Researcher: The target is a bacterial HicB family antitoxin from a type II toxin-antitoxin system: MRLVYRVEFETDPKTGQVTAKLPSLNHTADFGDTAEEAVANLRELAAGFVEVLLNEGKAVPPSDATGGGGVFLALEIKEGKRRRRAMSNRRARK

The starting antibody Fv, numbered sequentially along each chain, is: VH: QVQLQQPGAELVKPGASVKLSCKASGYTATSLPAHWVKQRPGRGLEWIGRIFPDSGKTAYNEKFKSKATLTVDKPSSTAYMALSSLTSADSAVYYCARESGFDAGVLEYWGQGTTLTVSS VL: QAVVTQESALTTSPGETVTLTCRSSTGAVTSTENVNWVQEKPDHLFTGLIGGTGNRVPGVPARFSGSLIGDKAALTITGGQTEDEAIYFCALVLSKSYVFGGGTKLTVL

Predicted starting complex, target first:
């Protein structure tokens, strides 16, 4: 599945450290010495978080609209291996 | 019901290496980072580093970059920290921590710690 | 090196509101530091309460709230209870490391 989220950046004026975060993905955030590094770290953390949501059967926030400019992070999540309990105890969903 | 299981104690000689373990049970956020923290009496808590289980990518506190090596065995849900060239300054309680499945970056779950004693 | 400073000890009473603070030697605490609050109860029982400054972990009582107040991070316990007696650590992300404060011992009498 492909997800796209708007990235917000903040820079610590004292150190130049950059924070990158995804407001639409529960404010997931990571850090770096540059915006590029912060986004690279954020991509890995965000991908892991989305996999957790899928494995737990929780809703994944929809992609952000990309019109109107800004910086966006694209995540490519492997299709559809949800963790499943044995189906002997549950009806299959339609 | 999440538990992070660590050995209670390790006794080692100066100059040796040790590999500390942290086994998660009941923890479903297996792709989120594992963290390690050092505690010495009167010196508070020091963050050592974190590891992403899927890629093996690490980040270290600069102070520990030449001391600690983090690894993960994802199938067994076990994080490891190797400490090298041990001295008495390495005697401490070492905790593992795992991030929340609800808010990444939150150190929700902690082990009870391993007390490492480096005999001098 | 960056130093994170907390009150060493605070005393409160059941039903009272108490605020613990967390200061950085590098300047004002902002959202960029991803403030965490962690509770330690006897026998090394650590539990994360709050991250991202004010995001409460599910299951943590609503009386715990995190915020930025002036130049500091704050943990406020509104209507404190006897089981809230613990040591509370803040942690800030500074220079890509978590930096812990010294911890505040909260006594509830």
């Amino acid at each position: 599945m492909r997800l796209v989220y708007r990235v917000e950046f903040e820079t610590d004026p004292k150190t130049g450290q950059v924070t990158a975060k995804l407001p639409s993905l529960n404010h997931t955030a990571d850090f770096g010495d540059t915006a590029e590094e912060a986004v690279a770290n954020l991509r890995e953390l965000a991908a892991g978080f989305v996999e957790v949501l899928l494995n737990e059967g929780k809703a994944v926030p929809p992609s952000d609209a990309t019109g109107g400019g800004g910086v966006f992070l694209a995540l490519e999540i492997k299709e559809g291996k949800r963790r499943r309990r044995a189906m002997s105890n549950r009806r299959a969903r339609k | 019901q999440v538990q992070l299981q660590q050995p209670g104690a390790e006794l080692v000689k100066p100059g040796a290496s040790v590999k500390l373990s942290c086994k998660a049970s009941g923890y479903t956020a297996t792709s989120l980072p594992a963290h390690w923290v050092k505690q010495r009496p009167g010196r508070g808590l020091e963050w050592i580093g974190r590891i992403f289980p899927d890629s093996g990518k690490t980040a270290y506190n600069e102070k520990f970059k030449s001391k600690a090596t983090l690894t993960v065995d994802k199938p067994s849900s076990t994080a490891y920290m190797a400490l090298s060239s041990l001295t008495s300054a390495d005697s401490a309680v070492y905790y593992c921590a795992r991030e929340s499945g609800f808010d990444a970056g939150v150190l929700e779950y902690w082990g009870q710690g391993t007390t490492l004693t480096v005999s001098s | 090196q960056a130093v994170v400073t907390q009150e060493s000890a605070l005393t409160t009473s059941p039903g009272e509101t108490v605020t613990l603070t967390c200061r950085s030697s590098t300047g004002a605490v902002t959202s960029t530091e991803n403030v965490n609050w962690v509770q330690e109860k006897p026998d090394h029982l650590f539990t994360g309460l709050i991250g991202g400054t004010g995001n409460r972990v599910p299951g943590v009582p609503a009386r715990f709230s995190g915020s930025l107040i002036g130049d500091k991070a704050a943990l406020t316990i509104t209507g404190g209870q006897t089981e809230d007696e613990a040591i509370y650590f803040c942690a800030l992300v500074l220079s890509k490391s978590y930096v812990f404060g010294g911890g505040t011992k909260l006594t509830v009498l």

Where does it sit?

Modeller: The heavy chain covers the target's helical face from Glu44 to Glu56 and reaches Asp30, while the light chain lies over strands carrying Glu10, Gln17 and Phe31. All structures and binding effects here are computed, not measured.

Researcher: What does heavy S31N + heavy R50S + light G27E do?

Modeller: Predicted binding is much weaker. Heavy Ser31 normally hydrogen-bonds to target Glu51, heavy Arg50 salt-bridges Asp30, and light Gly27 grazes Lys14. The mutant has no reliable pose. Losing the salt bridge is a plausible cause, but the edits cannot be separated.

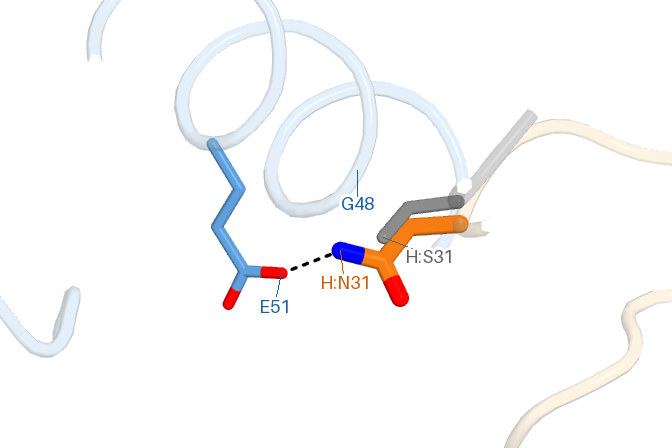
Heavy S31N near target Gly48 and Glu51, with the old side chain gray, the new one orange and target residues blue. Throughout, dashed lines are the polar contacts of just the one model drawn; the text counts only contacts that most of the models share.

Researcher: And heavy S55V alone?

Modeller: It is computed to be unfavorable. This CDR-H2 serine hydrogen-bonds to target Glu44. Valine has no hydroxyl to offer the carboxylate, which may explain why the pose becomes uncertain.

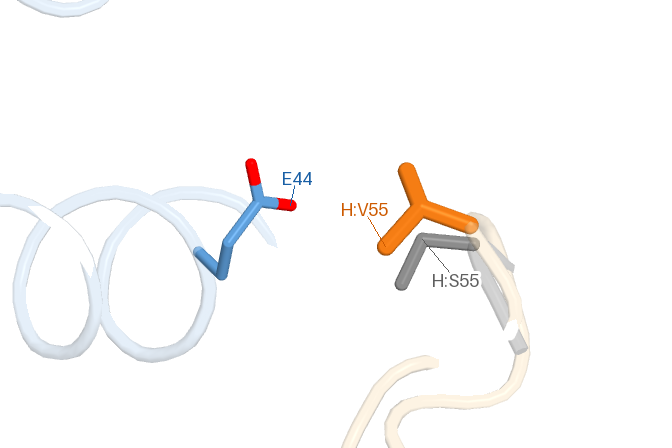
Heavy S55V beside target Glu44.

Researcher: What about heavy F52D + heavy S55F + heavy F102I?

Modeller: Predicted binding is far weaker, with no dependable placement. Besides Ser55's hydroxyl, this removes the Phe52 ring from target Glu44 and Leu45, and the Phe102 ring from Lys58. An aspartate near Glu44 could also be repelled.

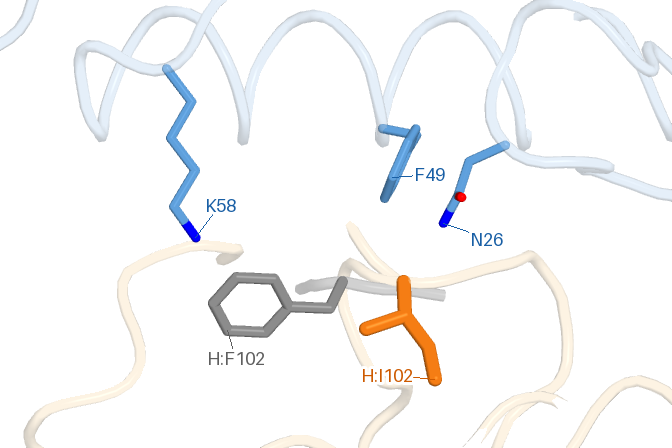
Heavy F102I, overlaid on the earlier pose, with target Asn26, Phe49 and Lys58.

Researcher: How does light S31G fare?

Modeller: Predicted binding is essentially unchanged. Glycine gives up the serine's hydrogen bond to target Glu10, so that bond seems dispensable. The starting design remains the current lead.

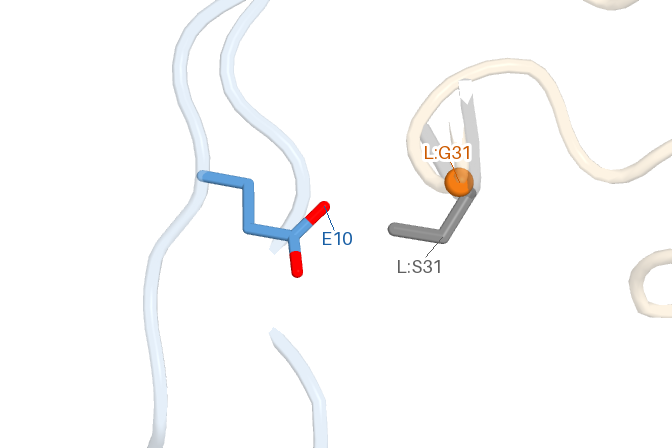
Light S31G near target Glu10.

Researcher: And light S31H + light N34Y?

Modeller: The pair is computed to be favorable and becomes the current lead. His31 makes no stable contact, whereas Tyr34 rests against target Ala29 as well as the Phe31 that asparagine touched. Heavy Leu32 and Ala104 lose Phe49. The ring's broader coverage may be what helps, though neither edit is isolated.

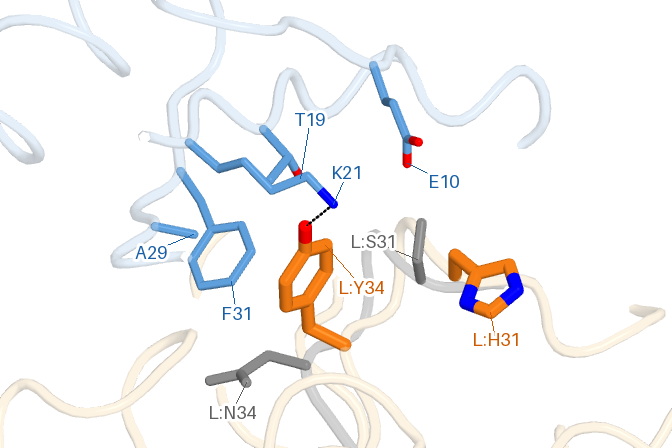
Light N34Y and S31H with target Glu10, Thr19, Lys21, Ala29 and Phe31.

Researcher: What happens with heavy R50K + heavy G101K?

Modeller: Predicted binding is much weaker, and no convincing pose emerges. Lysine keeps Arg50's charge but lacks its forked guanidinium for pairing with target Asp30. Gly101 only brushes target Phe49, yet a long side chain there might crowd CDR-H3.

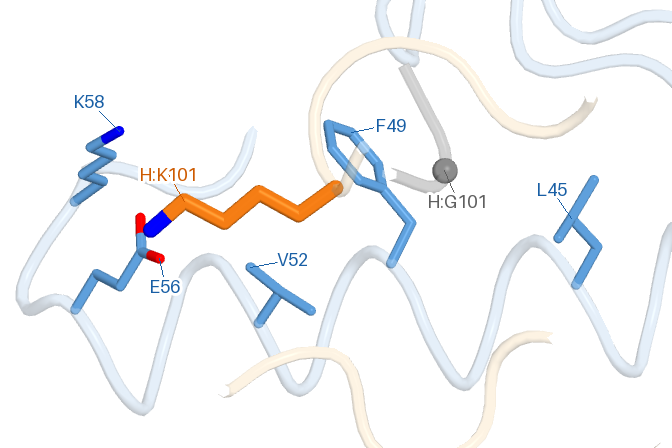
Heavy G101K, overlaid on the earlier pose, with target Leu45, Phe49, Val52, Glu56 and Lys58.

Researcher: What about light G27D?

Modeller: Predicted binding is stronger, so this joins the current lead. Aspartate lies against target Lys14, which glycine hardly reached. Opposite charges may help, although no salt bridge appears. Light Tyr34 gains a hydrogen bond to Glu10, while light Ala28 loses its backbone bond to Lys14.

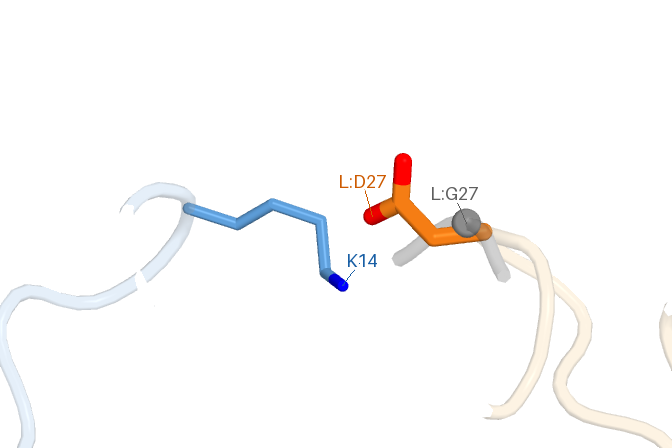
Light G27D beside target Lys14.

Researcher: And light T32A + light V93I + light L94I?

Modeller: These are computed to be favorable, and all carry forward. Ala32 keeps threonine's contact with target Asp12 but drops Glu10. Ile93, like valine, touches Phe31 and bonds to Gln17 through its backbone, while Ile94 remains peripheral. Heavy Asp103 gains a backbone bond to target Ala29, suggesting a subtly better fit that no single edit can claim.

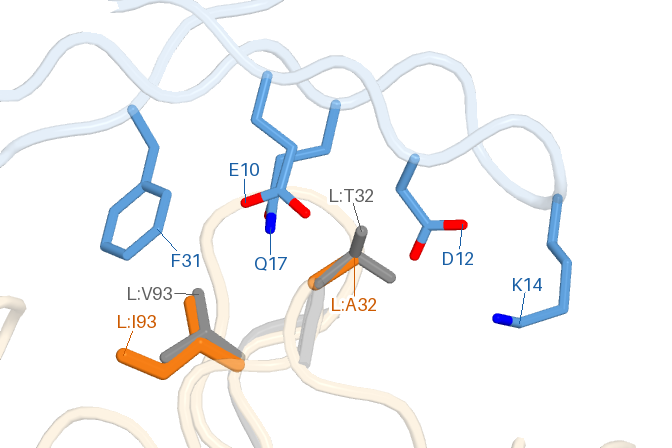
Light T32A and V93I with target Glu10, Asp12, Lys14, Gln17 and Phe31.

Researcher: How does heavy L32W + heavy F52W do?

Modeller: It is computed to be strongly unfavorable. Leu32 nestles against target Gly48, Phe49 and Val52, and Phe52 against Asn41, Glu44 and Leu45. The mutant has no trustworthy pose, perhaps because tryptophan is too bulky at one or both sites.

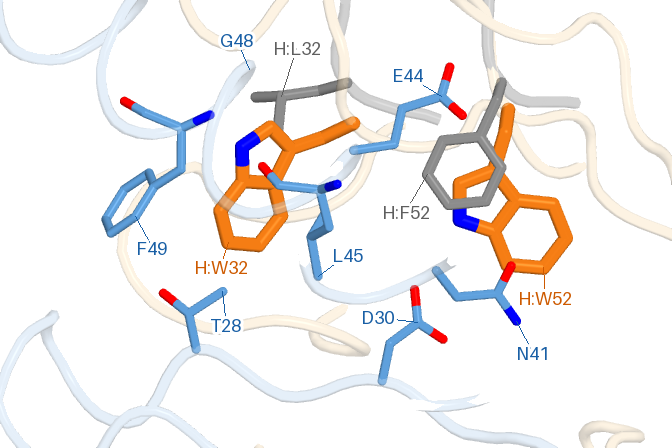
Heavy F52W and L32W, overlaid on the earlier pose, with target residues including Glu44, Leu45, Gly48 and Phe49.

Researcher: And heavy D54E?

Modeller: Predicted binding stays about level, and the edit is not kept. Aspartate only skims target Glu44, and the longer glutamate finds no lasting partner.

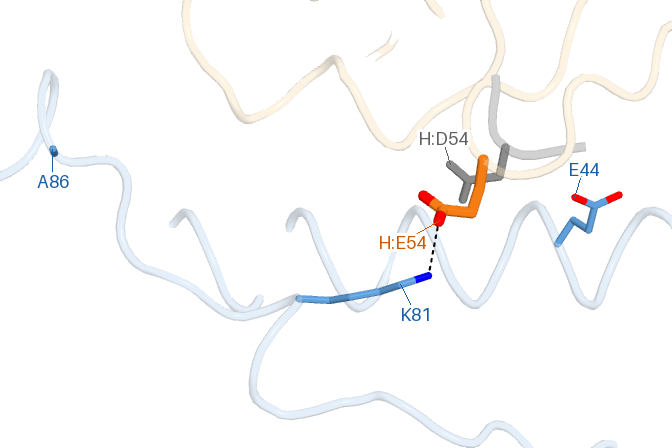
Heavy D54E with target Glu44, Lys81 and Ala86.

Researcher: What about heavy A29M + heavy R98E + heavy S100F?

Modeller: Predicted binding is far weaker, and the pose moves. Position 29 makes no stable contact either way, Glu98 loses arginine's faint touch on target Val52, and Phe100 meets Asn89 where serine grazed Phe49. Backbone bonds from heavy Gly101 to target Thr28 and from heavy Asp103 to Asn26 disappear, suggesting that CDR-H3 is displaced.

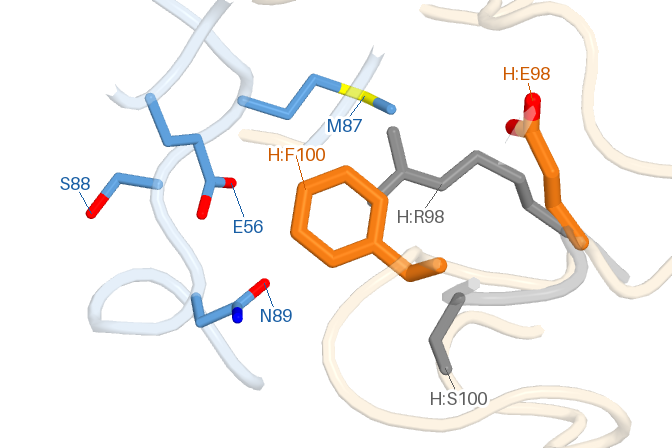
Heavy S100F and R98E, with the old binder overlaid on the new pose, near target Glu56, Met87, Ser88 and Asn89.

Researcher: And heavy F52Y + light Y34N?

Modeller: This is computed to be very unfavorable. Tyr52 gains a hydrogen bond to target Asp30 but leaves Leu45, and heavy Leu32 loses Phe49 and Val52. Asn34 just grazes Thr19, where tyrosine covered Thr19, Lys21 and Phe31 and bonded to Glu10. The new bond apparently cannot repay the packing lost on both chains.

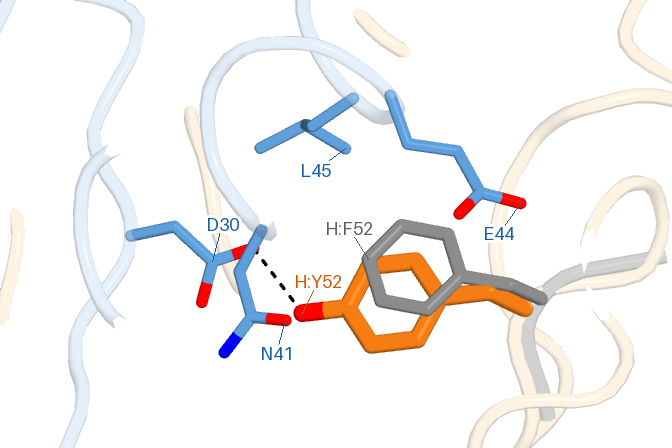
Heavy F52Y with target Asp30, Asn41, Glu44 and Leu45.

Researcher: What does heavy D54Q + light D27M give?

Modeller: Weaker predicted binding. Gln54 skims target Glu44 just as aspartate does, while Met27 leaves Lys14 and only brushes Asp12. That points toward position 27, without proving it.

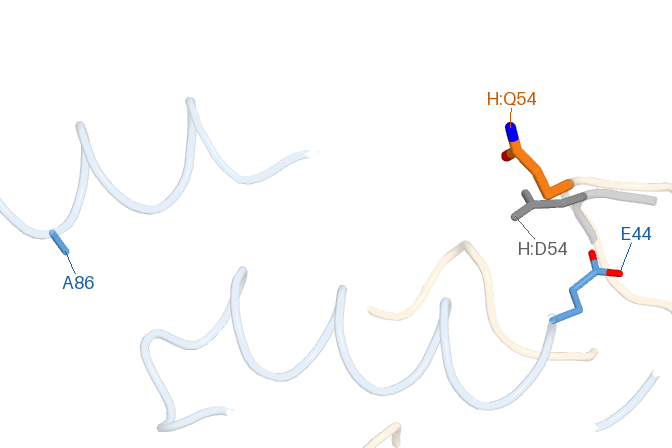
Heavy D54Q near target Glu44 and Ala86.

Researcher: How about heavy R98K?

Modeller: It is computed to be strongly unfavorable. Arginine scarcely touches target Val52 and lysine makes no stable contact, yet the pose shifts and the same Gly101 and Asp103 backbone bonds vanish. Arg98 may therefore support the shape of CDR-H3 in a way that charge alone cannot.

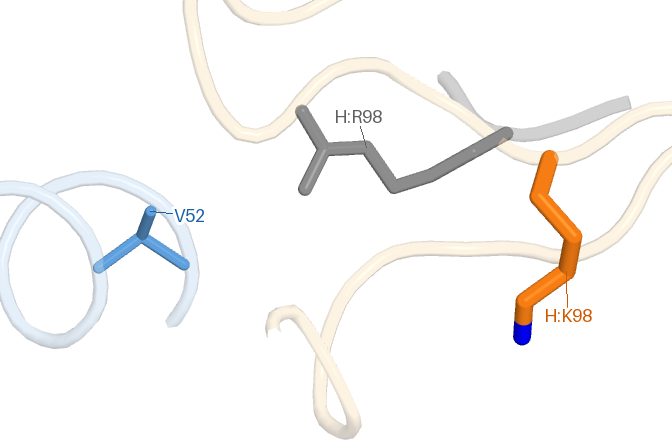
Heavy R98K near target Val52.

Researcher: And heavy D54E + light V29I?

Modeller: Predicted binding is stronger, making this the current lead. Glu54 now salt-bridges target Lys81, despite sitting near the like-charged Glu51, and light Tyr34 gains a hydrogen bond to Lys21. Light position 29 has no stable target contact before or after. Since D54E alone is neutral, Ile29 seems to contribute, alone or in combination, but its contacts do not show how.

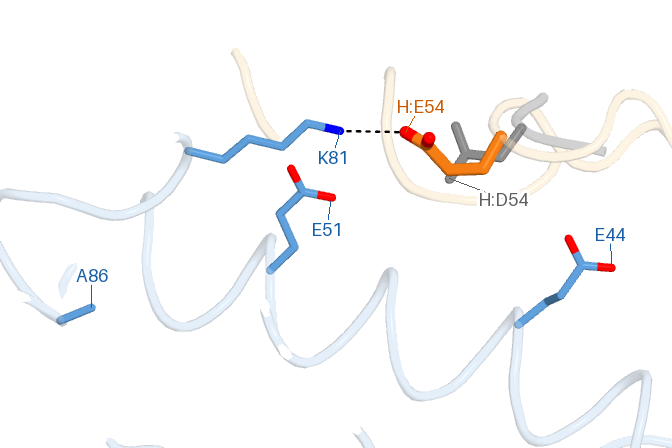
Heavy D54E with target Glu44, Glu51, Lys81 and Ala86.

Researcher: Which design is best overall?

Modeller: That one, with a confidently modelled interface and much stronger predicted binding than the start. It carries heavy D54E and light G27D + V29I + S31H + T32A + N34Y + V93I + L94I: VH: QVQLQQPGAELVKPGASVKLSCKASGYTATSLPAHWVKQRPGRGLEWIGRIFPESGKTAYNEKFKSKATLTVDKPSSTAYMALSSLTSADSAVYYCARESGFDAGVLEYWGQGTTLTVSS VL: QAVVTQESALTTSPGETVTLTCRSSTDAITHAEYVNWVQEKPDHLFTGLIGGTGNRVPGVPARFSGSLIGDKAALTITGGQTEDEAIYFCALIISKSYVFGGGTKLTVL

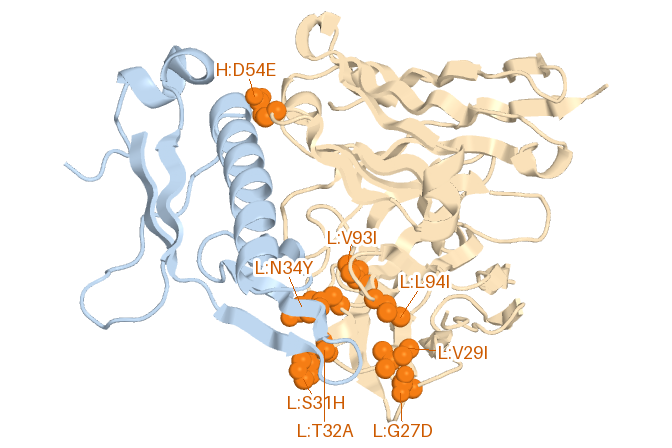
The final complex, with the target pale blue, the binder pale orange and side chains that differ from the start as orange spheres.

Researcher: So what does this target want from a binder?

Modeller: On the heavy chain, the predictions favor moderately sized hydrophobes, Leu32 and Phe52, against the helix from target Leu45 to Val52. They favor polar partners for nearby acids, with Ser55 at Glu44 and Arg50 at Asp30, and an undisturbed CDR-H3 with Arg98 and Gly101.

On the light chain, they favor Tyr34 spanning target Glu10, Lys21 and Phe31, an aspartate at 27 beside Lys14, and aliphatic Ile93 against Phe31. Light Lys96, never varied, salt-bridges Asp33 and Glu37.

They argue against replacing heavy Arg98 even with lysine, putting valine at heavy 55 and, less certainly because those edits come in groups, changing heavy Arg50 or adding bulk at heavy 32, 52 or 101.